The target was the aspartate carbamoyltransferase regulatory chain from Candidatus Verstraetearchaeota.

Target sequence: MNEKISDVKTNATKKGLIVRLIKDGTVIDHIPPGKGIKIAELLNLFNQDSVVIIGQNLESTKYGKKDIIKVENRFLKSEEYNKISLIAPYATINIIKNYVIQEKKKVVIPDVLEDVALCNNANCISNKEPVPSRLYVLNKNPLTVVCYYCGYEFSGENIKLKT

Starting minibinder: GIDFDKIGLAIIKEDGKFIVIISPDANPISSDGYADLLNKPDTIILEVTKEEAIEYYNNFPEIVEAIKEAN

Every structure and outcome here is a computed prediction, with no binding measurements behind it.

## Design 1: D15V and I44G

The binder's loop residue D15 had no stable contact, while I44, in its third strand, grazed target I5. With D15V and I44G, the design scored far below the starting binder, which was retained. The variant could not be placed reliably on the target. Glycine is a poor strand former, so I44G may have loosened the fold, though neither edit was tested alone.

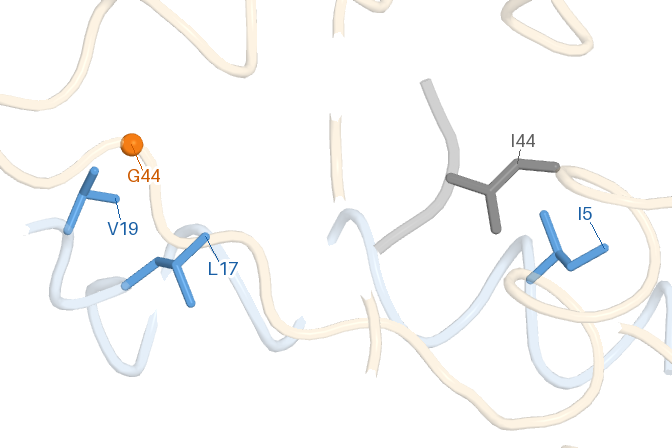
I44G overlaid on the earlier pose near target I5, L17 and V19, with the old side chain gray, the new one orange and target residues blue. Each close-up shows one of several predicted models, with close polar atoms joined by dashes; the text follows the consensus of the predictions, so the two can differ.

## Design 2: F18M and Y56D

F18M replaced a second-strand ring that rested against target F46, and Y56D replaced a helix residue that brushed target M1 and K4. The pair was predicted to weaken binding sharply, and no trustworthy bound structure emerged. Removing both aromatic rings may have cost packing at the interface or within the binder.

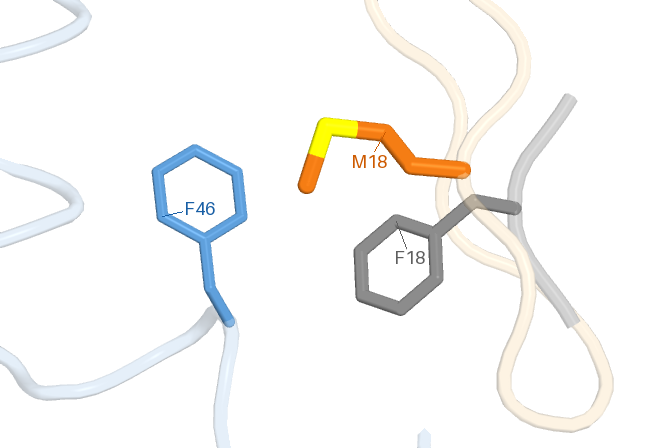
F18M beside target F46.

## Design 3: D5E, G33P and A35G

These edits all fell in binder loops. The backbone of D5 hydrogen-bonded to target K65, while G33 and A35 lightly touched target L21 and V19, respectively. The combination was predicted to be neutral and was not kept. E5 preserved the bond, as a backbone interaction allows. The binder shifted and its I29 lost packing, apparently at little net cost.

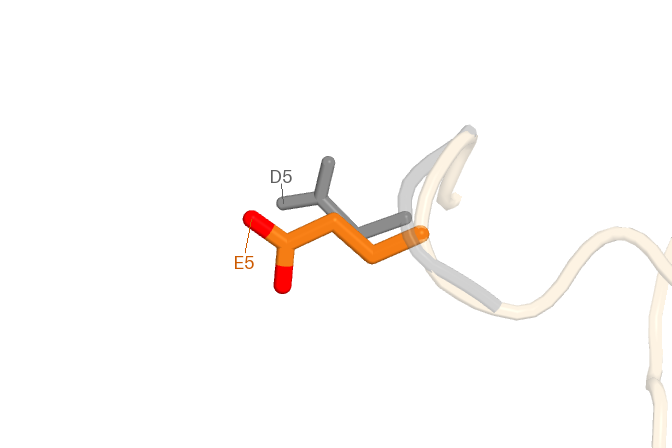
D5E, with the old binder overlaid on the new pose.

## Design 4: K40G and K50E

Two binder lysines changed: K40, in a loop with no lasting target contact, and K50, in the helix against target F46. This design scored above the start and became the best design so far.

E50 still lay against target F46, but the binder moved. Its I21 reached target I18 and its G33 paired backbones with target I22, while its I29 gave up some contacts. A more flexible loop or the reduced positive charge could have favored this arrangement.

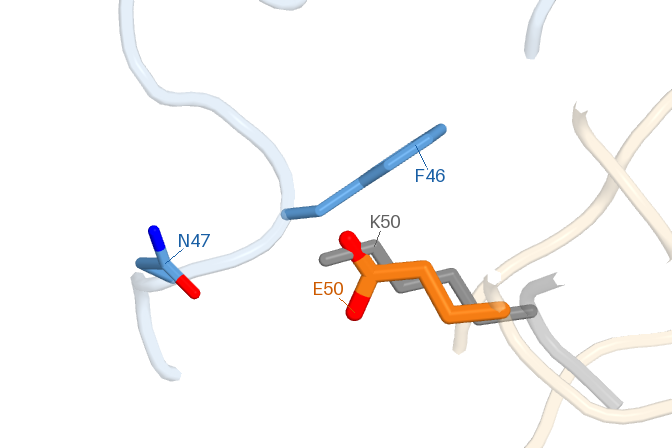
K50E near target F46 and N47.

## Design 5: L9Y, F18S and G33I

In the new best design, binder L9 and G33 made backbone hydrogen bonds with target Q56 and I22, respectively, and binder F18 touched target F46. Editing all three was predicted to be strongly deleterious and left the binding mode uncertain. Serine could hardly replace a ring's hydrophobic surface, and branched isoleucine may have strained the loop, but the effects could not be separated.

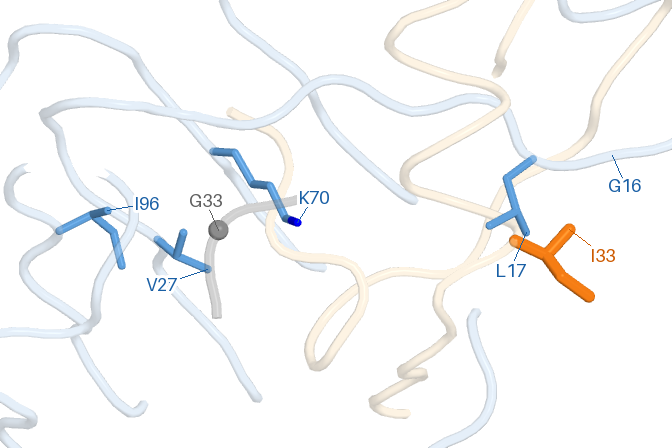
G33I overlaid on the earlier pose, with target L17, V27, K70 and I96.

## Design 6: I12Y, D32R and F60T

Before these edits, the binder's first-strand I12 leaned on target I53, its loop D32 on target I101, and its helix F60 on target Q56 and N57. The result scored far below the best design so far. Y12 spread onto target V19 and V51, R32's backbone bonded to target K70, and T60 hydrogen-bonded to target Q56. Those gains may not have repaid the packing lost with F60 and elsewhere.

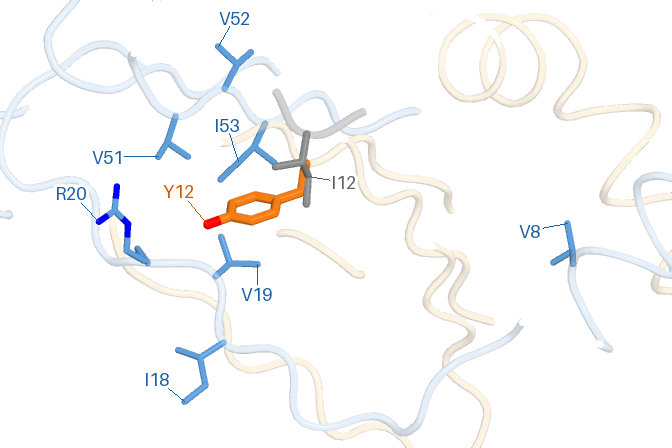
I12Y among target V19, V51 and I53.

## Design 7: A35P and N39P

Prolines replaced binder A35, which skimmed the target around V19, and binder N39, which hydrogen-bonded to the backbone of target K14. Predicted binding hardly changed, so neither edit was adopted. P35 met target I68, while P39 made no stable contact and nearby loop hydrogen bonds disappeared. Gains and losses plausibly cancelled.

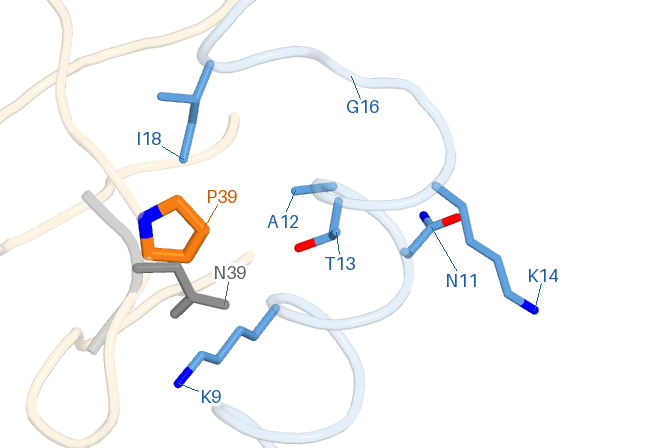
N39P near target T13, K14 and G16.

## Design 8: D5Y, I11F and N39W

Aromatic rings replaced three hydrogen-bonding binder residues: D5, linked to target K65; first-strand I11, paired with target I54; and N39, linked to target K14. The edits were predicted to weaken binding greatly. Each ring found a partner (target K65, I54 and L17, respectively), but the binder shifted, and its I21, I29 and S30 lost contacts. The added bulk may have disturbed the wider fit.

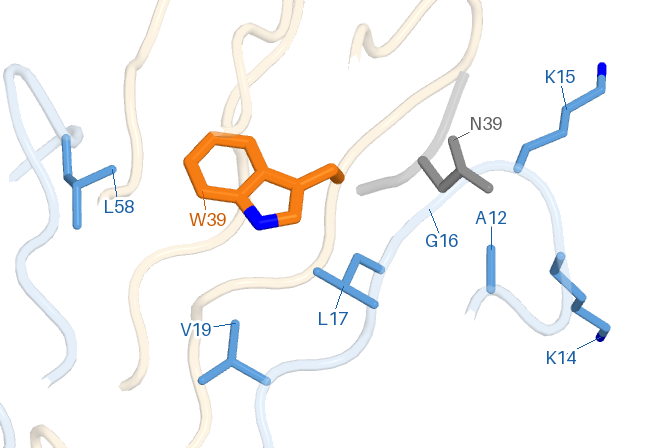
N39W near target K14, G16 and L17.

## Design 9: A35R and Y57W

Binder A35 made only glancing contacts. Y57, in the helix, nestled against target G34, G36, I37 and Q56, hydrogen-bonding to target D67 and the backbone from G34 to I37. The variant scored level with the best design so far and was set aside.

R35 remained peripheral. W57 kept the bond to target G34 and extended its packing to target I54, G55 and D67. Its larger ring probably offset the hydrogen bonds it lost.

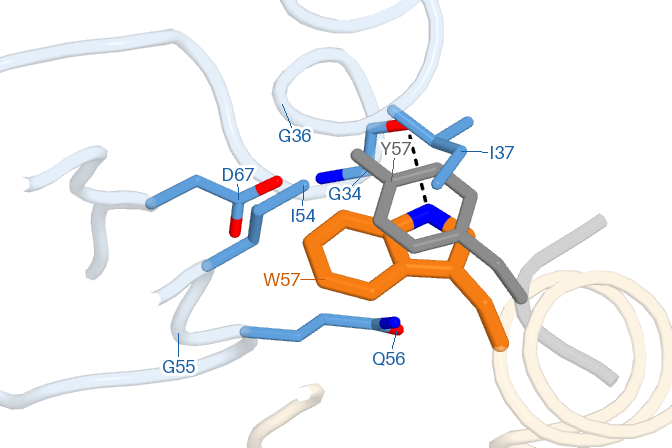
Y57W among target G34, I37, I54, Q56 and D67.

## Design 10: L9M, N39S and I45V

The binder's strand residues L9 and I45 contacted target Q56 and T13, respectively, and its N39 bonded to target K14. These substitutions were predicted to be neutral and were not carried forward. M9 preserved both backbone pairing and packing, whereas the shorter S39 and V45 lost the old contacts. That suggested those particular contacts contributed little.

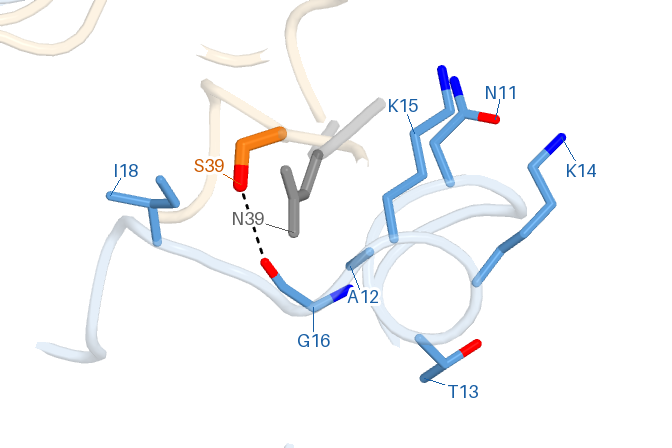
N39S near target T13, K14 and G16.

## Design 11: D15S, I19L and Y57Q

Binder D15 and I19 had no persistent target partners, while Y57 filled the site beside target G34 to I37. The prediction was for much weaker binding. S15 and L19 stayed out of contact. Q57 still touched target I37, I54 and Q56, but no longer bonded to target D67 or the G34 to I37 backbone. Losing these bonds with no large ring to compensate was the likeliest cause.

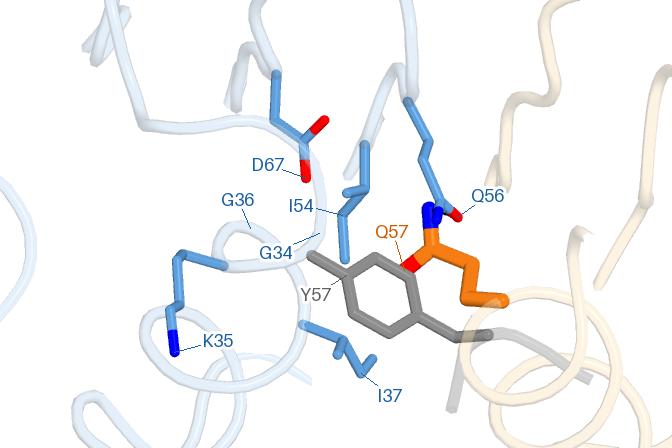
Y57Q with target G34 to I37, Q56 and D67.

## Design 12: E14V, D15E and Y57V

The binder's first-strand E14 formed a salt bridge with target R20 and touched target V51. It was edited along with the noncontacting D15 and the extensively bonded Y57. This design scored far below the best design so far. V14 kept the packing but lost the salt bridge, and V57 only touched target I37 and Q56. Either loss could have mattered, since valine offers neither a charge nor a polar ring.

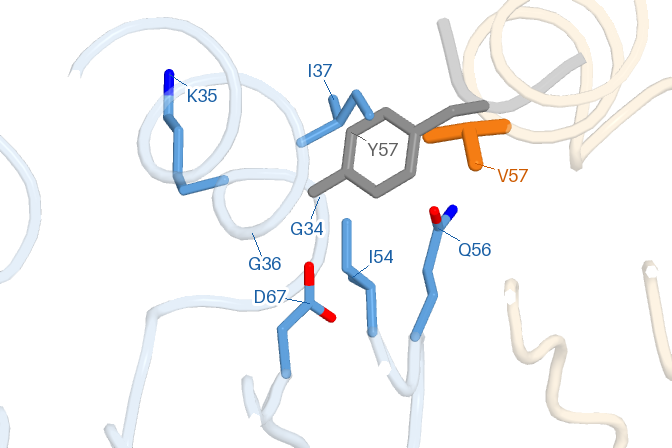
Y57V with target G34 to I37, Q56 and D67.

## Design 13: A26I, Y34K and A35P

In the binder's long loop, A26 grazed target L58 and E59, Y34 lay against target L21 and bonded through its backbone to target K70, and A35 made only light contacts. Together the edits were predicted to strengthen binding, and they joined K40G and K50E in the best design so far.

I26 settled against target L58, P35 took over the contact with target L21, and K34 engaged only lightly. Binder N27 and D36 also gained contacts with target E59 and V19, respectively. Added hydrophobic packing and a stiffer loop may have cooperated, although A35P had brought no gain alongside N39P.

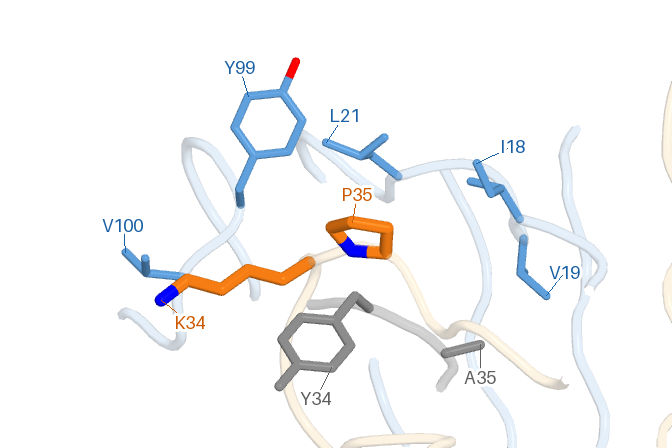
Y34K and A35P near target L21, Y99 and V100, with the old binder overlaid on the new pose.

## Design 14: K6E, S30H and P35I

In the updated binder's loops, K6 brushed target E59 and K65, S30's backbone bonded to target K70, and P35 rested on target L21. Replacing them was predicted to be deleterious. E6 put a negative charge near target E59, H30 lost its contact, and I35 moved to target I53. Binder N27 also let go of target E59. Charge repulsion and a rearranged loop were both plausible causes.

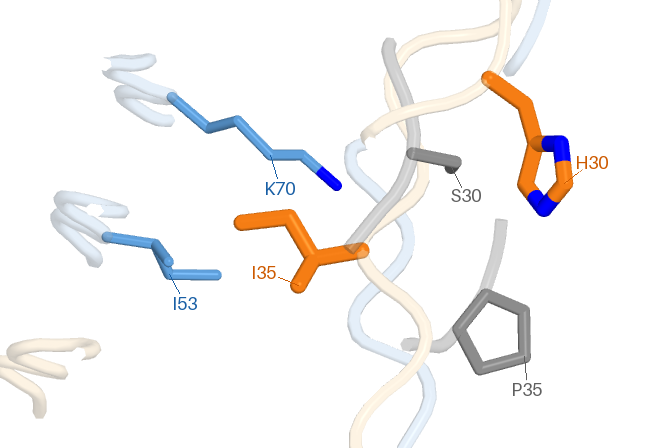
P35I and S30H near target I53 and K70, with the old binder overlaid on the new pose.

## Design 15: I26V and D32E

I26V shortened the binder side chain touching target L58. D32E lengthened a residue that touched target I101 and bonded through its backbone to target K70. The pair scored below the best design so far. All those interactions survived and others appeared, so the contacts did not explain the drop.

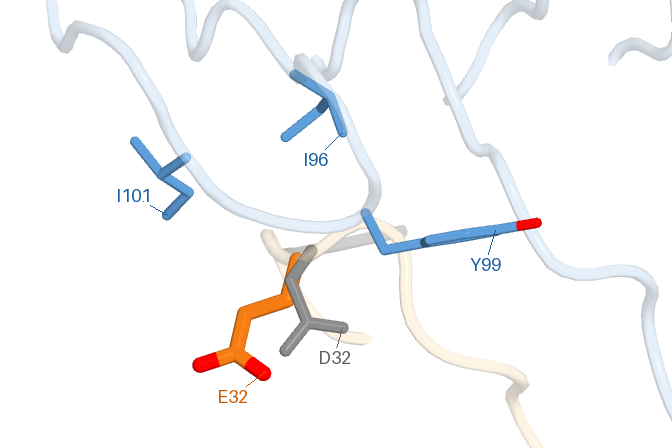
D32E near target I96, Y99 and I101.

## Design 16: S30F and I45F

Phenylalanines replaced binder S30, with its backbone bond to target K70, and binder I45, which now lay against target L17. The predicted effect was neutral, and the edits were dropped. F45 kept its partner, and F30 covered a largely hydrophobic patch including target I53, L58 and I68. Losing the backbone bond, along with contacts from binder I29 and S31, may have offset that packing.

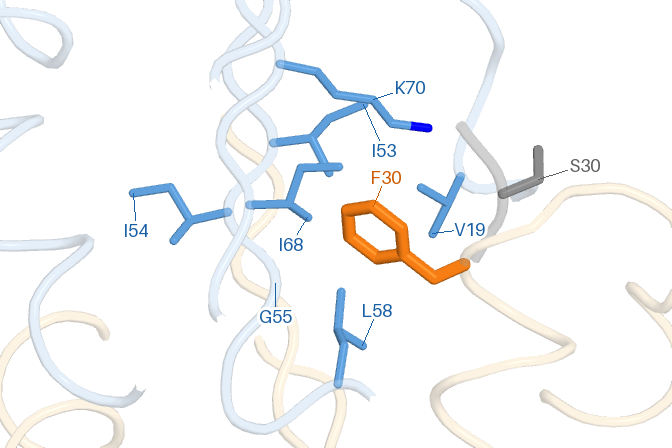
S30F near target I53, L58, I68 and K70, with the old binder overlaid on the new pose.

## Design 17: I7Q and L38M

Both binder loop residues hydrogen-bonded through their backbones, I7 to target N57 and L38 to target L17. The edits were predicted to be strongly deleterious. Q7 retained its bond, but M38 merely brushed target L17. The lost pairing may have released that end of the loop, though a polar side chain at position 7 could also have unsettled the binder.

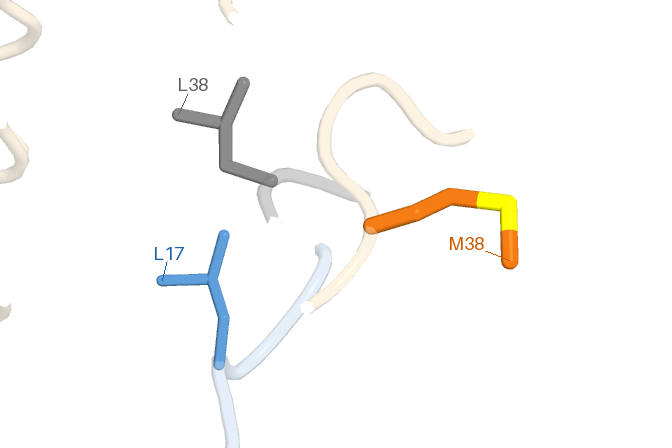
L38M beside target L17.

## Design 18: I11L, D42S and Y56F

Binder I11 paired backbones with target I54, D42 sat in a loop without a regular partner, and Y56 rested against target V8. The edited design scored below the best design so far. L11 kept the pairing and reached target F46, but F56 lost its contact, and binder Y57 lost its bond to target K35. The helix may have sat less snugly, or leucine may have suited the strand less well.

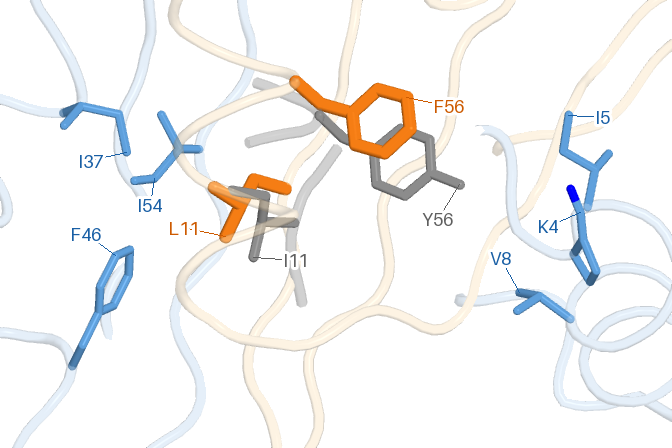
I11L and Y56F with target V8, F46 and I54.

## Design 19: S30I and E52D

S30I changed the binder residue bonded to target K70, and E52D shortened a helix side chain that formed a salt bridge with target K4. Predicted binding was essentially unchanged, and the edits were not kept. Both interactions persisted, and I30 added packing against target I53 and L58. As with S30F, binder I29 and S31 lost contacts, suggesting another even trade.

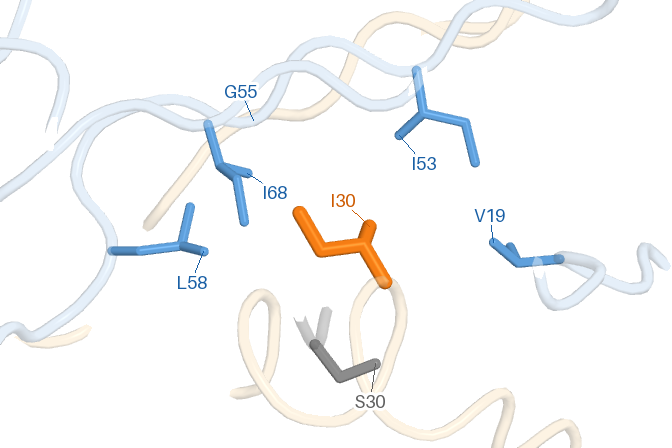
S30I near target I53, L58 and I68, with the old binder overlaid on the new pose.

## The final design

Design 13 was the best overall. Carrying A26I, Y34K, A35P, K40G and K50E, it scored far above the start and had a confidently predicted interface.

Final sequence: GIDFDKIGLAIIKEDGKFIVIISPDINPISSDGKPDLLNGPDTIILEVTEEEAIEYYNNFPEIVEAIKEAN

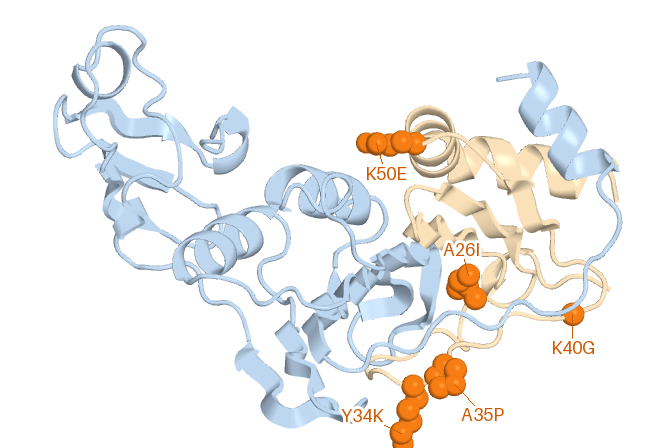
The final complex, with the target pale blue, the binder pale orange and side chains that differ from the start as orange spheres.

## What this target wants from a binder

The predictions favored a binder strand whose L9, I11 and K13 paired backbones with target Q56, I54 and V52. Methionine was tolerated at binder position 9, whereas both designs replacing I11 scored lower. They also favored a large, hydrogen-bonding aromatic at binder position 57, either tyrosine or tryptophan. Binder F18 against target F46, F60 against target Q56 and N57, and acidic E14 beside target R20 looked worth preserving, although each was changed only alongside other edits.

In the long loop, the favored combination put hydrophobic I26 against target L58 and P35 against target L21, with backbone bonds from binder G33, D36 and L38 to target I22, V19 and L17. Both designs replacing binder D32 scored lower, while bulky hydrophobic residues at position 30 brought no net gain.

The predictions argued against small or nonaromatic residues at binder positions 18 and 57 and, more tentatively, against glycine in a strand, an acid near target E59, or edits that broke the backbone pairing with target L17. Extra packing often came with losses elsewhere, so the whole interface was a better guide than the edited residue alone.